Researcher: The binder covers a sheet face, an edge strand and nearby loops of a stress-response A/B barrel domain-containing protein from Rhodobacterales.

The target is: MIRHIAFFSAIDPNDLDEIEAGLWILKDNPHALRFSVARNLAVDEIPGPHPDFVVMADIKDTAALAAYKAHPLYAESIRRVRPLRDIRVAADLMVEDPS

The starting minibinder is: STYTSEELRRYALDTQREARERLASGRLSPEEVREERIRYYAAINIEVYALQRAGDDEALNAVLASLGVKELLSGRARIRSITIDD

Structure prediction before any mutation:
């Protein structure tokens, strides 16, 4: 199983709700076995440039990851989010024993 | 690479601290600020990887909770890739 983890930042804090909505459309991507978007609430008051969002998706394998990125919902999410986000950094991890 | 999970975690934490210090300096250009934030995000991904590789679910979930993640993760992992997209 592949665990996809992506960090996003917003150009403008006024766009946080629009970015979040654009990321959540990926929930309906059939190649995401598990999907979530988490917003950093800033209530922790941790000093530093923490990401505004963490996106997580569990994906069956490399072929499913390619299909996830080729899916129309992925392109639509990019169309909505990319003009509003600044930084995106993603990792793909091969998970051996998911539960 | 043959880094242990502890060595990767230490590297990730040091990189995060250094990036925070540089960002707090007020001496970076806009391009340098963006580069340091990218380094910081990548270092969080390395920290998450190191904890998943070690199977330290409690420490992993504490890091994710500090980022606002409510889901609990478990399982051991190997790195596949880290990607920086514009």
């Amino acid at each position: 199983m592949i665990r996809h983890i992506a960090f996003f930042s917003a150009i403008d804090p006024n766009d946080l709700d629009e970015i979040e909505a654009g990321l959540w459309i990926l929930k309906d991507n059939p190649h995401a076995l598990r999907f979530s978007v988490a917003r950093n609430l800033a209530v922790d008051e941790i000093p530093g440039p923490h990401p505004d969002f963490v996106v997580m998706a569990d994906i069956k394998d490399t072929a499913a990851l390619a299909a996830y990125k080729a899916h129309p919902l992925y392109a639509e999410s990019i169309r909505r989010v990319r003009p509003l986000r600044d930084i995106r950094v993603a990792a793909d991890l091969m998970v051996e024993d998911p539960s | 690479s043959t880094y242990t999970s502890e060595e990767l975690r230490r590297y990730a934490l040091d990189t995060q601290r250094e990036a925070r210090e540089r960002l707090a300096s007020g001496r970076l250009s806009p391009e340098e600020v963006r580069e340091e934030r990218i380094r910081y995000y990548a270092a969080i991904n390395i920290e998450v990887y190191a904890l998943q590789r070690a199977g330290d679910d409690e420490a992993l979930n504490a890091v994710l909770a500090s980022l606002g993640v409510k889901e609990l993760l478990s399982g051991r992992a190997r790195i596949r890739s880290i990607t920086i997209d514009d």

Modeller: The structures and binding effects here may be plausible, but all are computed, not measured.

Researcher: Each step changes the binder and is compared with the working design, the best so far. What does Asn45→Tyr/Ile84→Phe do?

Modeller: It is predicted to be harmless but no improvement, so the start stays. On the binder's second helix, Tyr45 keeps asparagine's contacts with target Phe7 and Ala91 and adds Ile5 and Leu93. On its strand, Phe84 still meets target Val89. Hydrogen bonds lost elsewhere may offset the added packing.

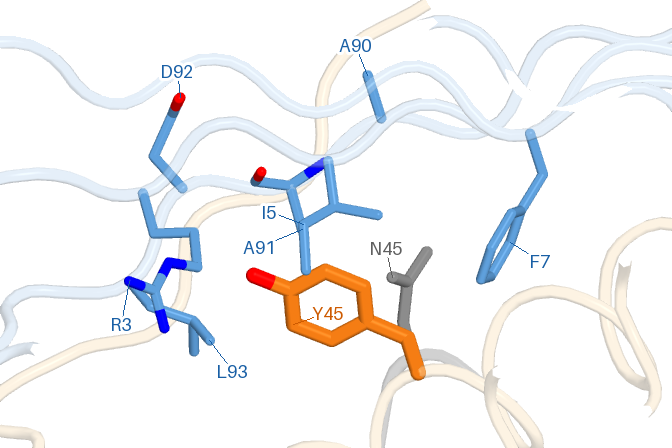
Asn45→Tyr near target Ile5, Phe7 and Ala91, with the old side chain gray, the new orange and target residues blue. These views use one predicted model apiece and draw its polar contacts as dashes; a bond that most other predictions lack is treated as absent in the text.

Researcher: And Val48→Ile/Ile84→Val?

Modeller: The calculation favors this pair, and both enter the working design. Helix position 48, which grazed target Ile5, now also brushes Phe7 and Leu93, while Val84 stays against target Val89. These small differences don't clearly explain the gain.

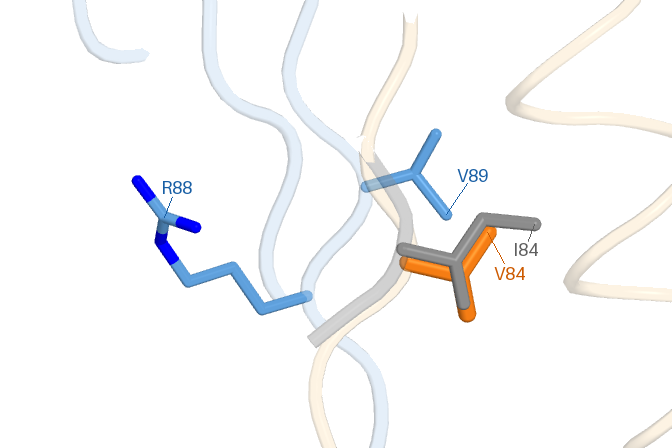
Ile84→Val beside target Arg88 and Val89.

Researcher: What about Leu23→Tyr/Asn45→Ile/Ser81→Thr?

Modeller: That is computed to be favorable, and all three carry forward. Ile45 adds target Val89 and Ala90 to Phe7 and Ala91, plausibly suiting this nonpolar patch better than an amide. First-helix Tyr23 still meets target Pro49, and strand residue Thr81 still hydrogen-bonds to target Asp92. No substitution can be credited alone.

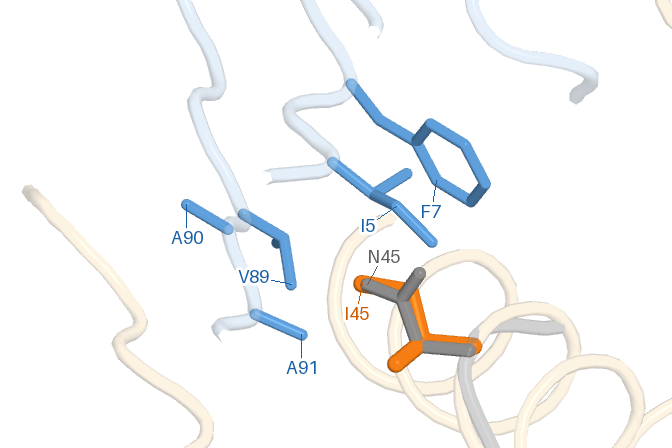
Asn45→Ile among target Phe7, Val89, Ala90 and Ala91.

Researcher: How does Arg37→Phe/Leu72→Gln/Thr81→Tyr fare?

Modeller: It is strongly disfavored by the calculation. Second-helix Phe37 lies against target Pro49 and Ile87 as arginine did, but without its charge. Loop position 72 stays peripheral, and Tyr81 keeps only the backbone pairing with target Asp92. Lost polar interactions may be responsible.

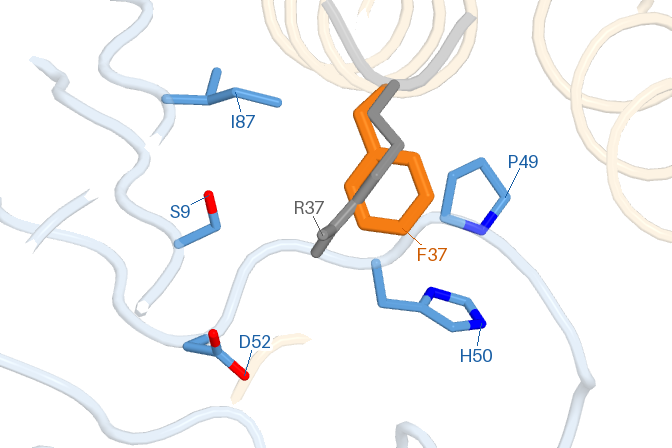
Arg37→Phe near target Pro49, Asp52 and Ile87.

Researcher: Tyr40→Thr/Ile44→Val/Ala77→Trp?

Modeller: This step is predicted to be harmful. Strand position 77 spreads from target Leu93 onto Met94, Val95 and the amino terminus. On the second helix, Val44 retains target Phe7, but Thr40 loses target His50. Smaller helix side chains may cost more than tryptophan adds.

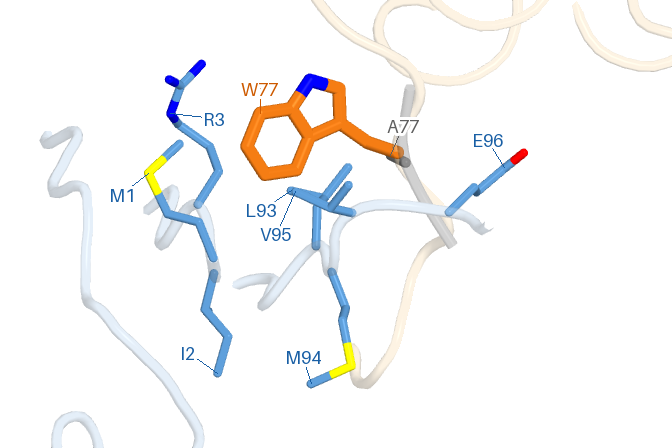
Ala77→Trp beside target Met1, Arg3, Leu93 and Val95.

Researcher: What happens with Arg37→Val/Val69→Leu?

Modeller: The pair is computed to be very unfavorable. Val37 still touches target Pro49 and Ile87, while loop residue Leu69 trades target Val54 for Met56. Arginine's polarity may be missed, though the altered loop packing could contribute.

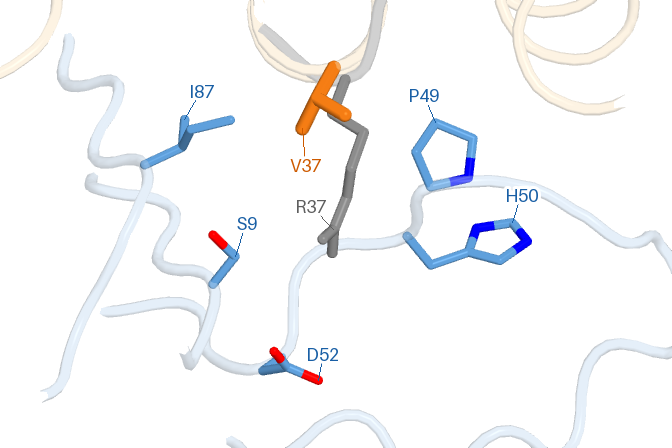
Arg37→Val near target Pro49 and Ile87.

Researcher: And Arg37→Val/Ala77→Leu?

Modeller: The calculation strongly disfavors this too. Leu77 shifts from target Leu93 to Val95 and Asp97, and Val37 keeps arginine's neighbors. Suspicion falls on the shared valine, although it never appears alone.

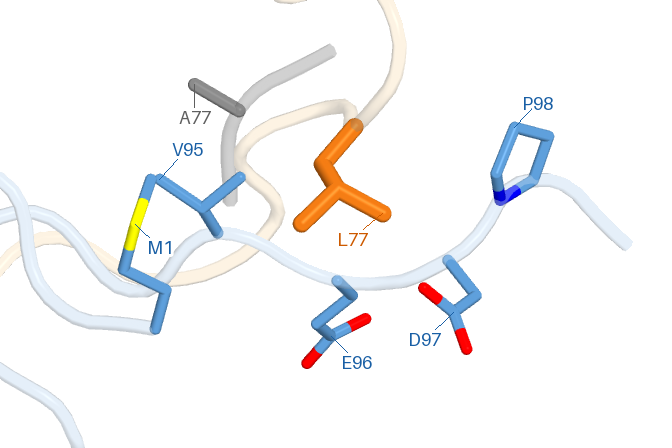
Ala77→Leu near target Val95 and Asp97, with the old binder overlaid on the new pose.

Researcher: What of Ile45→Leu/Ile79→Leu?

Modeller: Together they are predicted to be helpful, and both join the working design. Leu45 keeps isoleucine's partners and also reaches target Ile5, while strand residue Leu79 remains against target Leu93. Leucine's different branching may fit the sheet more closely.

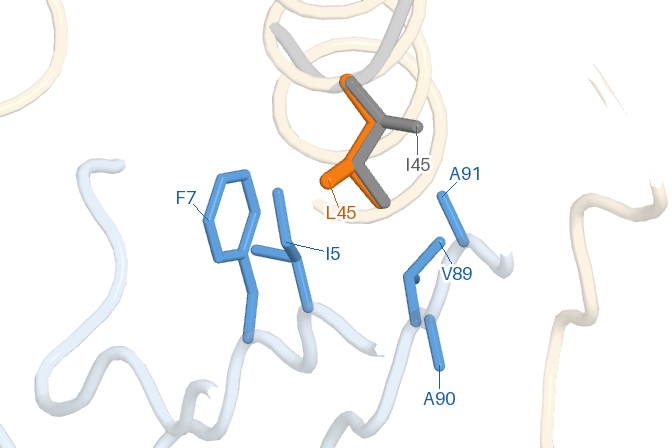
Ile45→Leu among target Ile5, Phe7 and Val89.

Researcher: Ile44→Tyr/Leu67→Asp?

Modeller: That is predicted to be very harmful, and the binder cannot be placed reliably. Ile44 covered target Phe7, and third-helix Leu67 covered target Phe7, Pro51 and Val54. Burying a charge there, or crowding in a ring, could explain it.

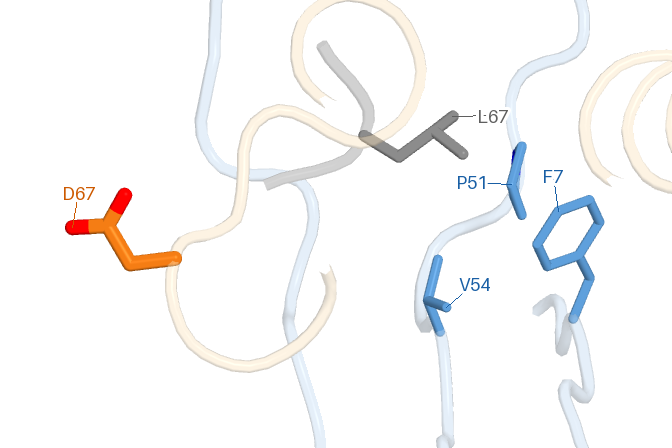
Leu67→Asp, overlaid on the earlier pose, near target Phe7, Pro51 and Val54.

Researcher: How about Tyr23→Leu/Tyr41→Met?

Modeller: It is computed to be neutral, so the working design stands. Leu23 keeps target Pro49 but loses Gly48. Second-helix Met41 gives up target Ser9 and His50 yet retains Phe7, Pro51, Ile87 and Val89, suggesting that nonpolar packing matters most there.

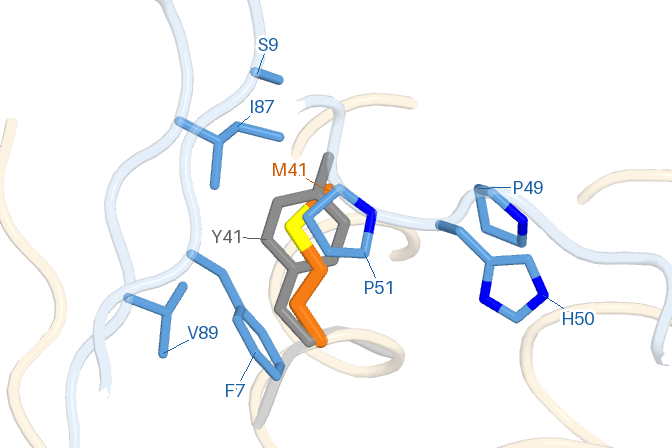
Tyr41→Met among target Phe7, His50, Pro51 and Val89.

Researcher: And Arg37→Ile/Leu67→Asn?

Modeller: This is heavily disfavored by the calculation. Ile37 preserves packing against target Pro49 and Ile87, but Asn67 leaves target Phe7 and only skims Pro51 and Val54. Either removing polarity at 37 or adding it at 67 could be costly.

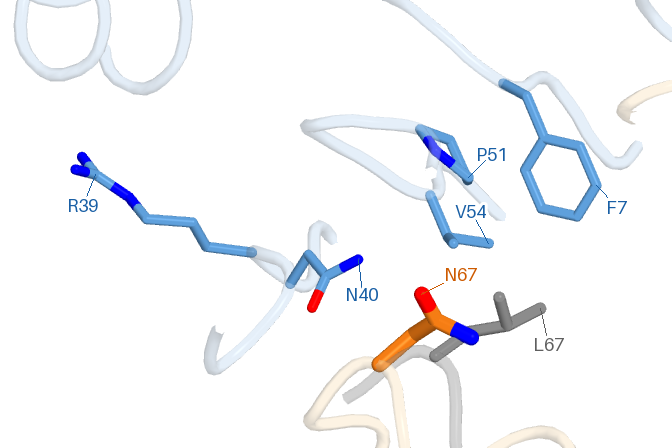
Leu67→Asn near target Phe7, Pro51 and Val54.

Researcher: What does Val69→Ala/Thr81→Ser do?

Modeller: It is predicted to be harmless, with no gain to keep. Ala69 loses target Val54 and only grazes Met56, which binder Leu64 now touches, perhaps compensating. Ser81 drops the side-chain hydrogen bond to target Asp92 but preserves the backbone pairing.

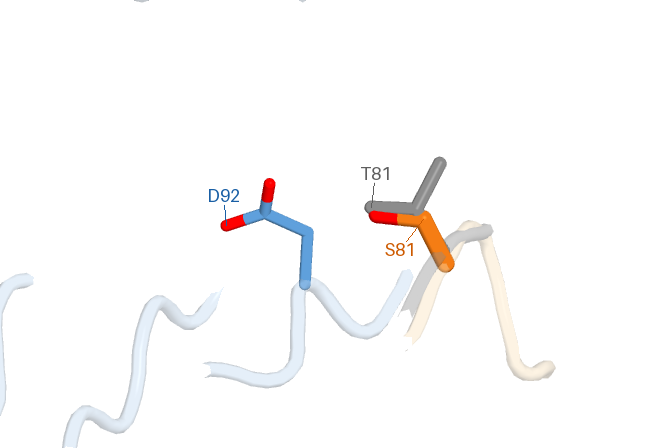
Thr81→Ser beside target Asp92.

Researcher: Leu45→Tyr/Arg76→Trp?

Modeller: These are computed to be highly unfavorable together. Tyr45 keeps leucine's partners and adds hydrogen bonds to the target backbone, and loop residue Trp76 still pairs with target Glu96. Those contacts don't explain the drop, though binder Gln52 and Ser74 lose hydrogen bonds to target Arg3.

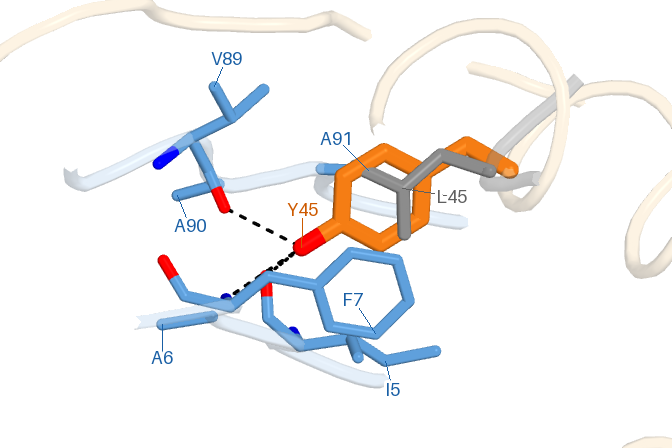
Leu45→Tyr among target Ile5, Phe7 and Val89.

Researcher: What about Tyr23→Leu/Tyr41→Met/Tyr49→His?

Modeller: The calculation neither favors nor disfavors it, so nothing carries forward. Leu23 and Met41 behave as before. Second-helix His49 has little contact with target Leu93, where tyrosine rested, so that packing appears dispensable.

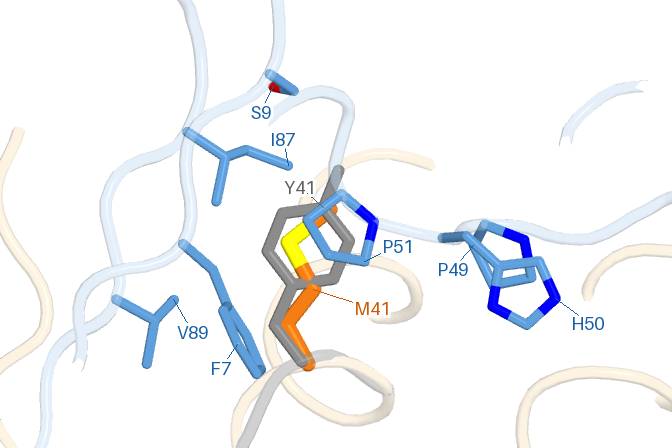
Tyr41→Met near target Phe7, Pro51 and Ile87.

Researcher: And Arg34→Tyr/Gly68→Leu?

Modeller: The step is predicted to be severely harmful, leaving no dependable binding arrangement. The binder's Arg34, on its second helix, made a salt bridge to target Asp86 and touched Ile87. Loop residue Gly68 lay near target Ala38 and Arg39. Tyrosine cannot form that bridge, and leucine may strain the loop.

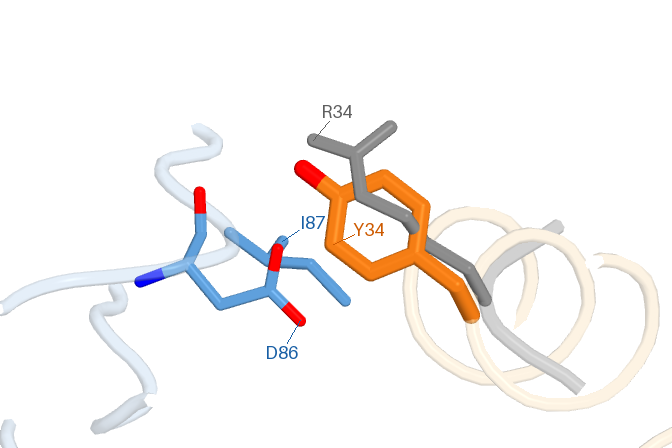
Arg34→Tyr, overlaid on the earlier pose, beside target Asp86 and Ile87.

Researcher: How does Arg37→Gln/Thr81→Lys compare?

Modeller: It is computed to be about even and isn't adopted. Gln37 keeps target Pro49 and Ile87, as the nonpolar replacements did, suggesting that polarity matters and charge is optional. Lys81 retains only backbone pairing with target Asp92 and approaches the like charge of target Lys69.

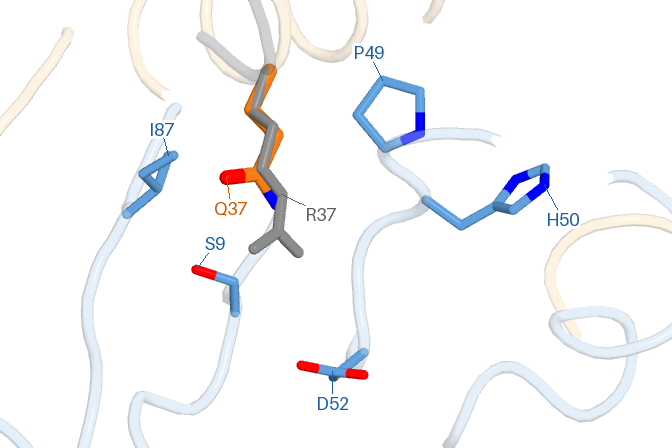
Arg37→Gln near target Pro49, Asp52 and Ile87.

Researcher: Tyr40→Ser/Leu45→Arg/Arg76→Glu?

Modeller: The calculation strongly disfavors it, and the binder's placement becomes uncertain. Tyr40 lay against target Pro49 and His50, Leu45 covered the nonpolar sheet, and Arg76 paired with the backbone of target Glu96. A lost ring, a buried charge or repulsion between glutamates could each contribute.

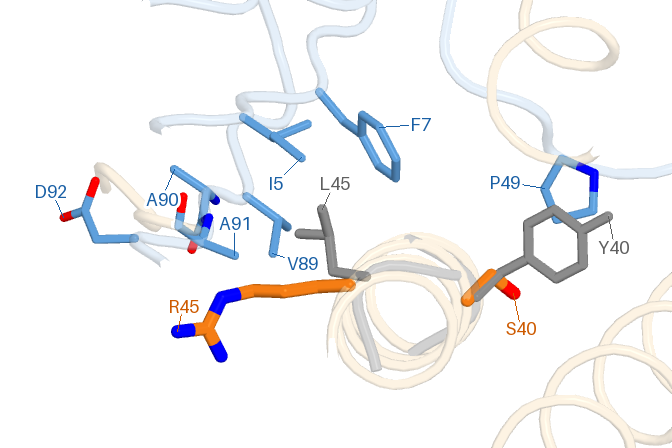
Leu45→Arg/Tyr40→Ser, overlaid on the earlier pose, near target Phe7, Pro49 and Ala91.

Researcher: And Tyr23→Leu/Leu72→Ser?

Modeller: That is predicted to be harmless, and the working design is unchanged. Leu23 again holds target Pro49 without Gly48, and Ser72 loses a backbone hydrogen bond to the target's Arg34. Both positions seem tolerant.

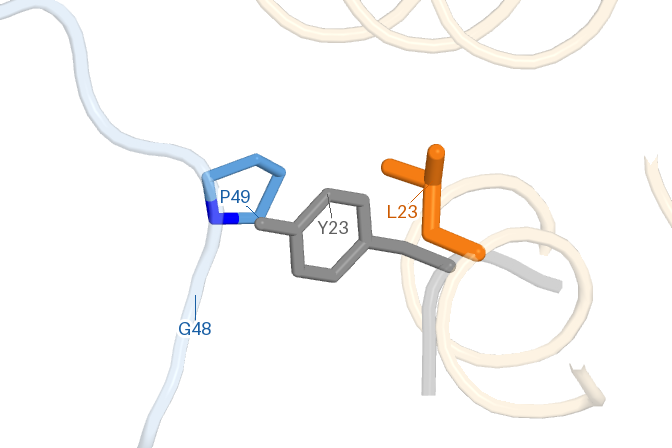
Tyr23→Leu beside target Gly48 and Pro49.

Researcher: Which design ranks best overall?

Modeller: The one carrying Leu23→Tyr/Asn45→Leu/Val48→Ile/Ile79→Leu/Ser81→Thr/Ile84→Val. The calculation strongly favors it over the start, and its interface is confidently predicted.

Its sequence is: STYTSEELRRYALDTQREARERYASGRLSPEEVREERIRYYAAILIEIYALQRAGDDEALNAVLASLGVKELLSGRARLRTITVDD

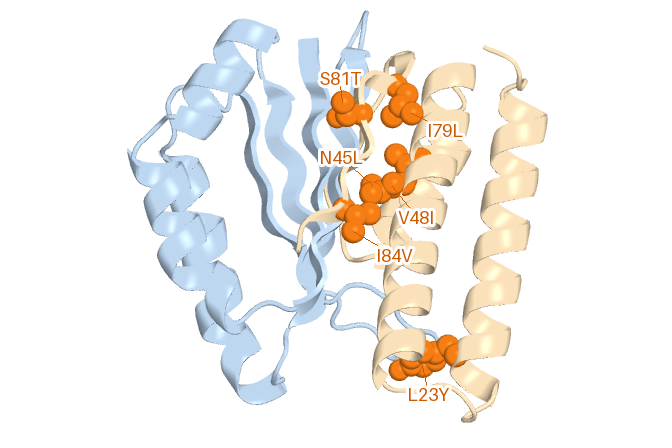
The final complex, with the target pale blue, the binder pale orange and side chains that differ from the start as orange spheres.

Researcher: What does this target want from a binder?

Modeller: The predictions favor nonpolar cover around target Phe7, supplied by binder Leu45, Ile44, Leu67 and tyrosine or methionine at 41. They also favor a strand whose backbone pairs along the target's edge from Arg88 to Met94, with binder Leu79 and Val84 against target Leu93 and Val89. Toward the rim, the preferred binder keeps Arg34 beside target Asp86, Tyr40 against target His50, and a long polar side chain at 37, either arginine or glutamine. Binder positions 23, 49 and 72 look more forgiving.

Because the substitutions come in groups, individual preferences remain inferences. With that caution, the predictions argue against nonpolar residues at binder position 37, polar ones at 67, and exchanging Leu45 for something bulky or charged.